# A nanobody interface on a Fictibacillus dehydratase medium subunit

The surface covered by this nanobody, on the medium subunit of a Fictibacillus dehydratase, comprised an exposed β-strand, neighbouring helices and the loop that ends the chain. It offered backbone hydrogen-bonding groups, a hydrophobic patch and several charged side chains. All structures and binding outcomes described here were computed, and none was measured.

Target sequence: MDDHKAVFVPIISQKVSSSISLKEMCAGLEEEGVPYRISAEPQEHSSSLPISILIKGNQFMIFHEKLPEGQSYLNGTAGLERWGGKNAARLVKGLPLCLE

Starting nanobody sequence: QVQLQESGGGLVQAGGSLRLSCTTSGFTSSKHLLSWFRQAPGEEREFVGAIGRSSSNTDYADSVEGRFTISRDNAKNTFYLQMNSLKTEDTAVYYCARIYLEEDDSGTLNLNAVWGQGTQVTVSS

Numbering is sequential along each chain and follows no antibody scheme. In the starting model, binder Leu109 and Leu111 in CDR3 paired through their backbones with the target strand at Tyr73 and Asn75. Binder Leu33, Phe47, Ala50, Ile99 and Leu111 gathered around target Trp83. At the target's C-terminus, Leu99 met binder Leu101, and Glu100 met binder Lys31. A script chose the swaps, applying each round to the best design so far.

## Round 1: L101D

Modelling L101D in CDR3 suggested far poorer binding than the starting design. Binder Leu101 had rested against target Leu99, whereas the aspartate variant could not be placed reliably on the target. A short, charged side chain probably paid a desolvation cost beside this nonpolar residue. The swap was discarded.

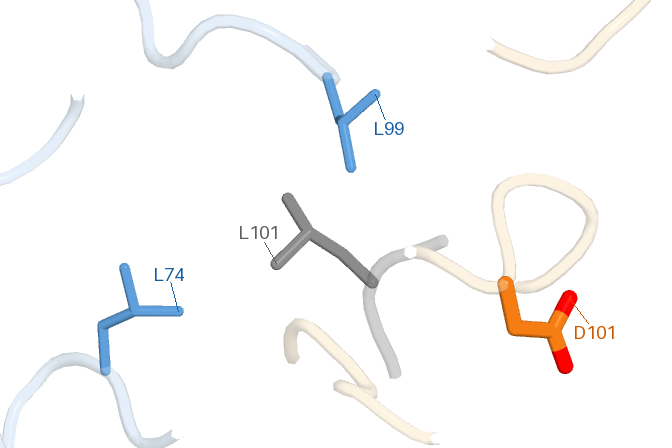
L101D laid onto the earlier pose, with the old side chain gray, the new one orange and target Leu74 and Leu99 blue. The close-ups each come from a single predicted structure, whose polar contacts are dashed; the text counts only contacts that most of the models share.

## Round 2: K31Y

All told, the CDR1 variant K31Y was predicted to bind more weakly. Binder Lys31 had touched target Glu100, but tyrosine found no lasting partner. A neutral ring was plausibly a poorer match for the acidic residue, and a new contact between binder Leu111 and target Leu99 did not compensate. The starting design was retained.

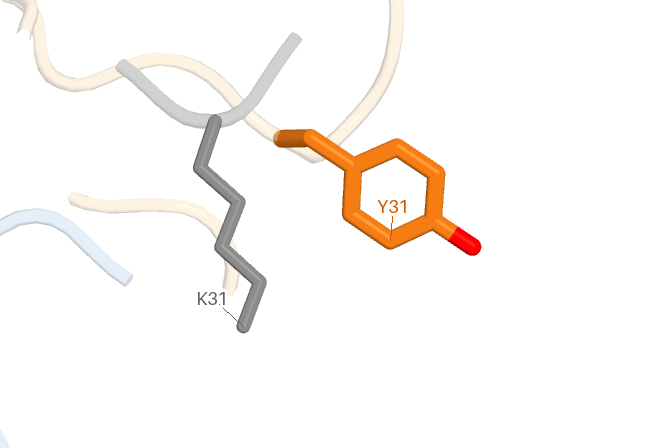
K31Y, with the old binder laid onto the new pose and no target residue near enough to draw.

## Round 3: L101H+N110L

For predicted binding, the CDR3 pair L101H+N110L was beneficial. Binder His101 preserved the contact with target Leu99, and binder Leu110 settled against target Asn75, where asparagine had only grazed the strand. Binder Arg53 also reached target Glu100, while binder Leu33 left target Leu99.

Unlike aspartate, histidine is usually uncharged and can lay its ring against a hydrocarbon side chain, which may explain its acceptance here. Neither swap could be credited alone, and both were carried forward.

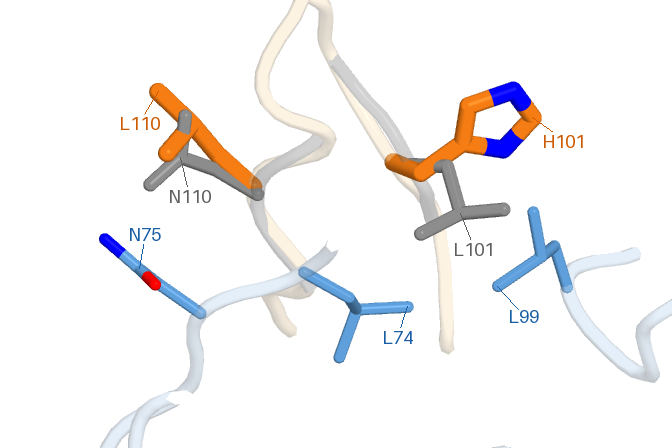
L101H+N110L beside target Leu74, Asn75 and Leu99.

## Round 4: K31R

Evaluation of K31R suggested better predicted binding. Binder Lys31 no longer held a stable contact in the best design so far, whereas arginine lay against target Glu100 and formed a salt bridge with it. Its longer reach and broad guanidinium group may have suited the carboxylate.

Binder Asn57 also gained a hydrogen bond to the backbone of target Glu100, and binder Leu33 met target Cys98 and Leu99, although binder Leu111 lost target Leu80. The swap was kept.

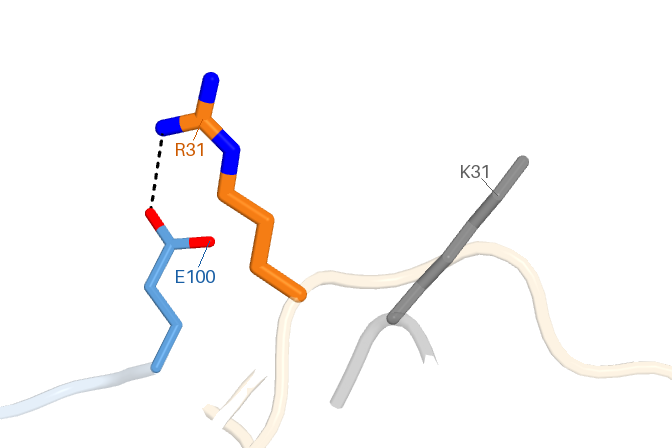
K31R beside target Glu100, with the old binder laid onto the new pose.

## Round 5: H101L+L110F

Overall, the H101L+L110F variant was computed to bind far more weakly. The local partners were unchanged, with binder Leu101 on target Leu99 and binder Phe110 on target Asn75. However, target Glu100 lost its salt bridges to binder Arg31 and Arg53 and its backbone hydrogen bond to binder Asn57. Disruption of this polar network may have caused the decline, though neither swap was isolated. Both were rejected.

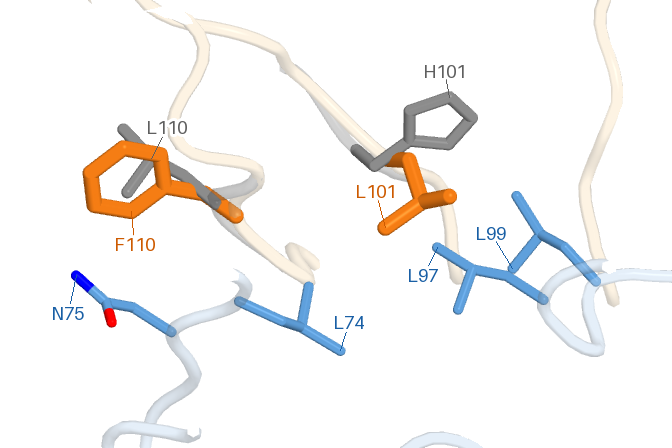
H101L+L110F beside target Leu74, Asn75, Leu97 and Leu99.

## Round 6: R31K+D105S

For modelled binding, R31K+D105S was detrimental. Lysine at binder position 31 gave up the packing and salt bridge with target Glu100, and the hydrogen bond from binder Asn57 also disappeared, although binder His101 gained one to the backbone of target Leu99. Binder position 105, in CDR3, had no persistent partner before or after. The contacts pointed toward R31K, but an indirect effect of D105S remained possible. Neither was kept.

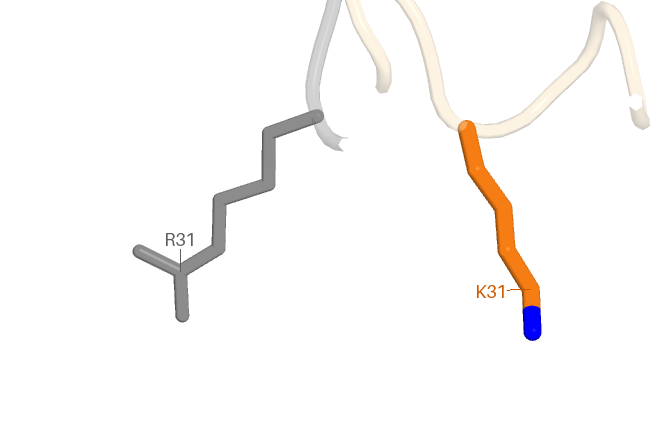
R31K, with the old binder laid onto the new pose and no target residue within drawing range.

## Round 7: L111R+N112I

Modelling L111R+N112I in CDR3 suggested far poorer binding. Binder Leu111 had contacted target Leu74 and paired with the backbone of target Asn75, while binder Asn112 only brushed target Leu80. The variant yielded no dependable binding geometry. Placing a charge in a hydrophobic setting was a likely cause, although the isoleucine could have contributed. The pair was dropped.

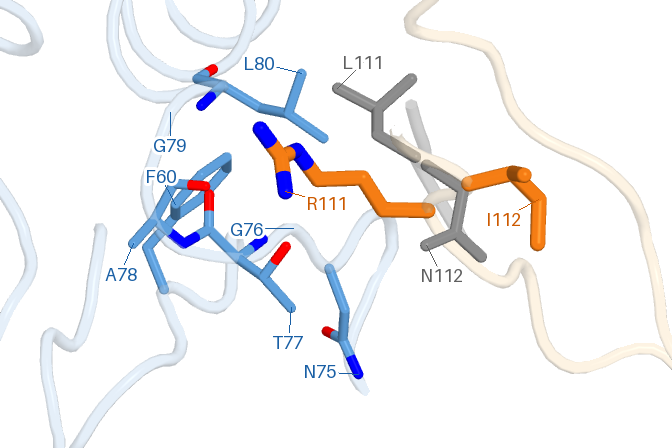
L111R+N112I laid onto the earlier pose, near target Phe60 and the stretch from Asn75 to Leu80.

## Round 8: L111S

All told, the L111S variant was expected to bind far more weakly. With the leucine that had lain against target Leu74 removed, the complex again could not be modelled with confidence. Serine has the same backbone groups for pairing with target Asn75, so this single swap implied that the nonpolar side chain helped seat CDR3 along the strand. Binder Leu111 stayed.

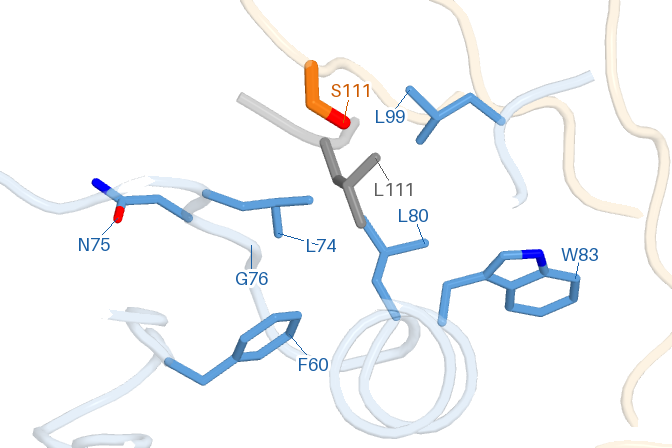
L111S laid onto the earlier pose, among target residues including Leu74, Asn75, Leu80 and Trp83.

## Round 9: H101L+T108I

For predicted binding, the CDR3 pair H101L+T108I was strongly detrimental. Binder Thr108 had hydrogen-bonded to the backbone of target Ser72 and touched target Ser72 and Leu74. Isoleucine, which lacks a hydroxyl, rested on target Gln71 instead. Binder Leu101 reached target Leu97 as well as Leu99, but binder Arg53 lost its salt bridge to target Glu100, and binder Phe47 its backbone hydrogen bond to target Glu24.

Both rounds containing H101L had thus weakened the contacts with target Glu100. This implicated the loss of histidine without proving it responsible. The variant was set aside.

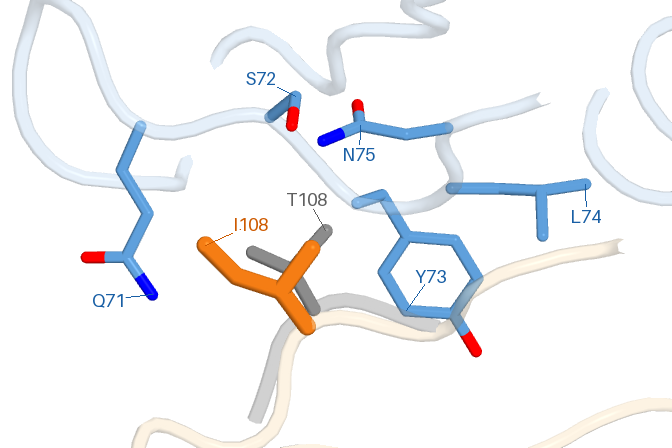
T108I beside the target segment from Gln71 to Asn75.

## Round 10: A113V

Calculations on A113V, near the end of CDR3, suggested far poorer binding. Binder Ala113 had made only glancing contact with target Leu80, yet the valine variant had no credible docked arrangement. The position may have lacked room for a β-branched side chain, or valine may have altered the loop's shape. Alanine was retained.

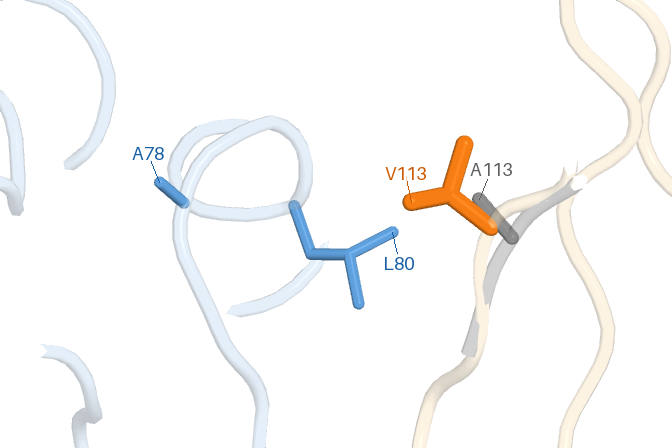
A113V beside target Ala78 and Leu80.

## Round 11: L33V

On balance, the CDR1 variant L33V was predicted to bind far more weakly. Binder Leu33 had spanned target Trp83, Cys98, Leu99 and Glu100, of which valine reached only Trp83 and Glu100. One carbon shorter, it apparently could not fill the space between the target's helix and terminal loop. The swap was rejected.

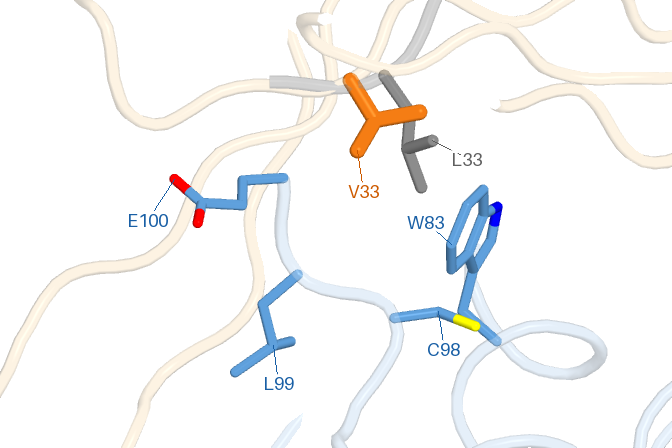
L33V beside target Trp83, Cys98, Leu99 and Glu100.

## Round 12: L34K

For computed binding, L34K in CDR1 was beneficial. Neither leucine nor lysine engaged the target consistently. Elsewhere, binder His101 gained a hydrogen bond to the backbone of target Leu99, while binder Leu33 and Thr108 lost contact with target Cys98 and Leu74, respectively. These changes did not clearly explain the gain, which was presumably indirect. L34K joined K31R, L101H and N110L in the best design so far.

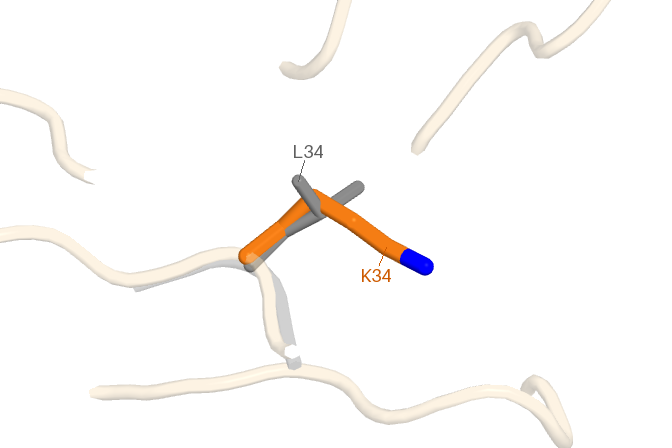
L34K, with no target residue close enough to be shown.

## Round 13: L33I+T108I

Modelling L33I+T108I suggested essentially unchanged binding. Binder Ile33 kept leucine's contacts with target Trp83, Leu99 and Glu100, consistent with a need for more bulk than valine provided. Binder Ile108 exchanged the hydrogen bond to target Ser72 for packing against target Gln71 and Ser72. Unless the swaps offset each other, that bond was dispensable, which cast further suspicion on H101L in round 9. The pair was not adopted.

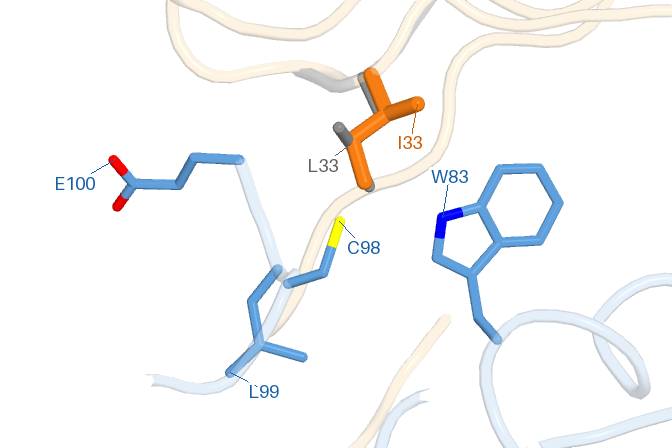
L33I beside target Trp83, Cys98, Leu99 and Glu100.

## Round 14: E102R

All told, the CDR3 variant E102R was predicted to bind about as well as the best design so far. Neither side chain had a stable target partner, which probably explained why reversing the charge mattered so little. Binder Glu102 remained.

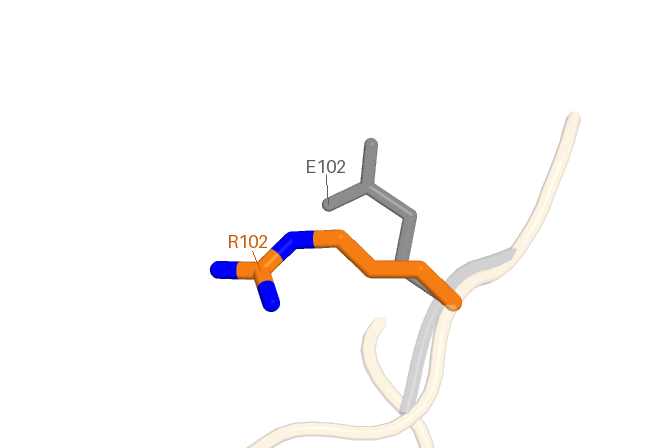
E102R, with no target residue near enough to appear.

## Round 15: S29F

For predicted binding, S29F in CDR1 was strongly detrimental. Neither serine nor phenylalanine held onto the target directly. However, binder Arg31 lost its packing against target Glu100, and binder Asn57 and His101 lost their hydrogen bonds to the target's terminal backbone. The bulky ring may have reshaped CDR1 and disturbed its neighbours. The swap was discarded.

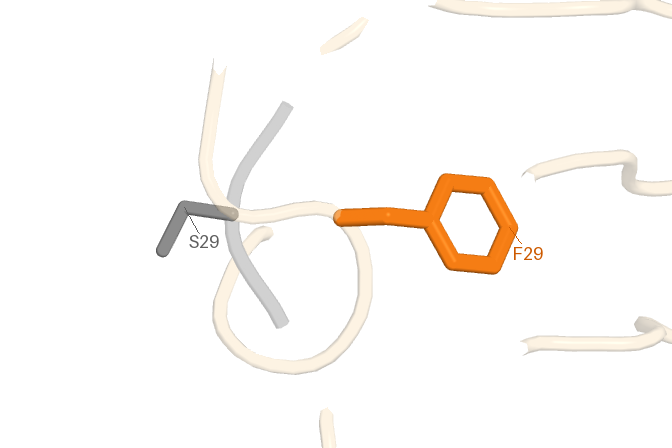
S29F, with no target residue in drawing range.

## Round 16: N112R

Calculations on N112R in CDR3 suggested little change in binding. Arginine, like asparagine, only skimmed target Leu80, and the hydrogen bond from binder His101 to target Leu99 was lost without evident cost. This tolerance fitted the view that L111R had been the main liability in round 7. The swap was not carried forward.

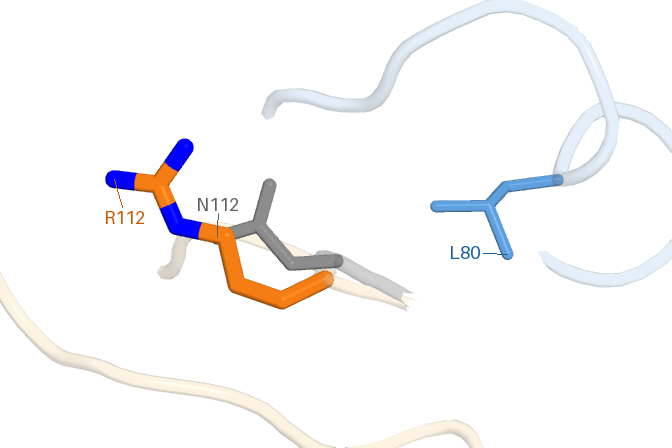
N112R beside target Leu80.

## Round 17: R31K

Overall, the R31K variant was expected to bind much as before. Binder Lys31 stayed against target Glu100 without the salt bridge, and binder His101 lost its hydrogen bond to target Leu99. Arginine's advantage in round 4 therefore appeared to depend on context, and the decline in round 6 could have reflected D105S or the absence of L34K. Arginine was retained.

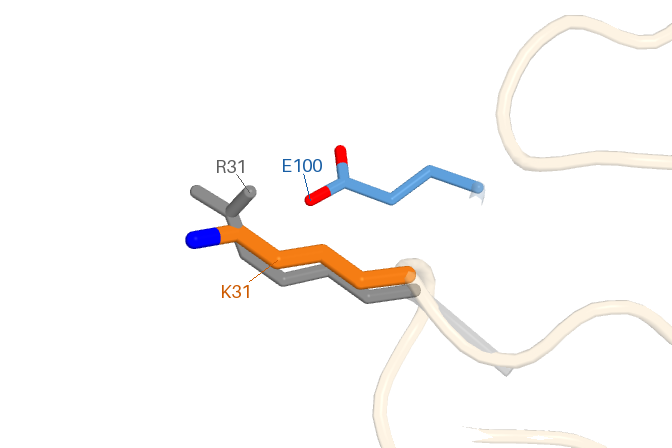
R31K beside target Glu100.

## The best design

The best design overall, from round 12, carried K31R+L34K+L101H+N110L. It was predicted to bind far better than the starting nanobody, and its interface was modelled with confidence.

Final nanobody sequence: QVQLQESGGGLVQAGGSLRLSCTTSGFTSSRHLKSWFRQAPGEEREFVGAIGRSSSNTDYADSVEGRFTISRDNAKNTFYLQMNSLKTEDTAVYYCARIYHEEDDSGTLLLNAVWGQGTQVTVSS

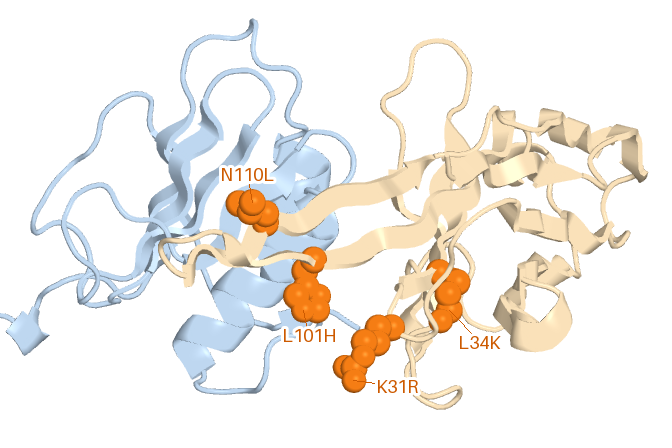
The final complex, with the target pale blue, the binder pale orange and side chains that differ from the start as orange spheres.

## What the target wants from a binder

The predictions favored a CDR3 whose backbone paired with target Tyr73 and Asn75, supported by leucine at binder position 111 and a small alanine at 113. They also favored nonpolar cover for target Trp83, with leucine or isoleucine at binder position 33 extending to target Leu99. Binder Phe47, Ala50 and Ile99 completed that cover, and binder Asp59 formed a salt bridge with target Lys86, but these positions were never varied.

At the target's C-terminus, the preferred arrangement surrounded Glu100 with binder Arg53, Asn57 and a positive residue at 31, where arginine matched or exceeded lysine. Binder His101 against target Leu99 and binder Leu110 against target Asn75 were favored as a pair. Binder Lys34 helped for reasons the contacts left unclear, while positions 102 and 112 tolerated arginine.

The predictions argued against aspartate at binder position 101, polar or charged replacements at 111, valine at 33 or 113, and the aromatic residues tried at 29 and 31. Restoring leucine at 101 was also disfavored in both combinations tested.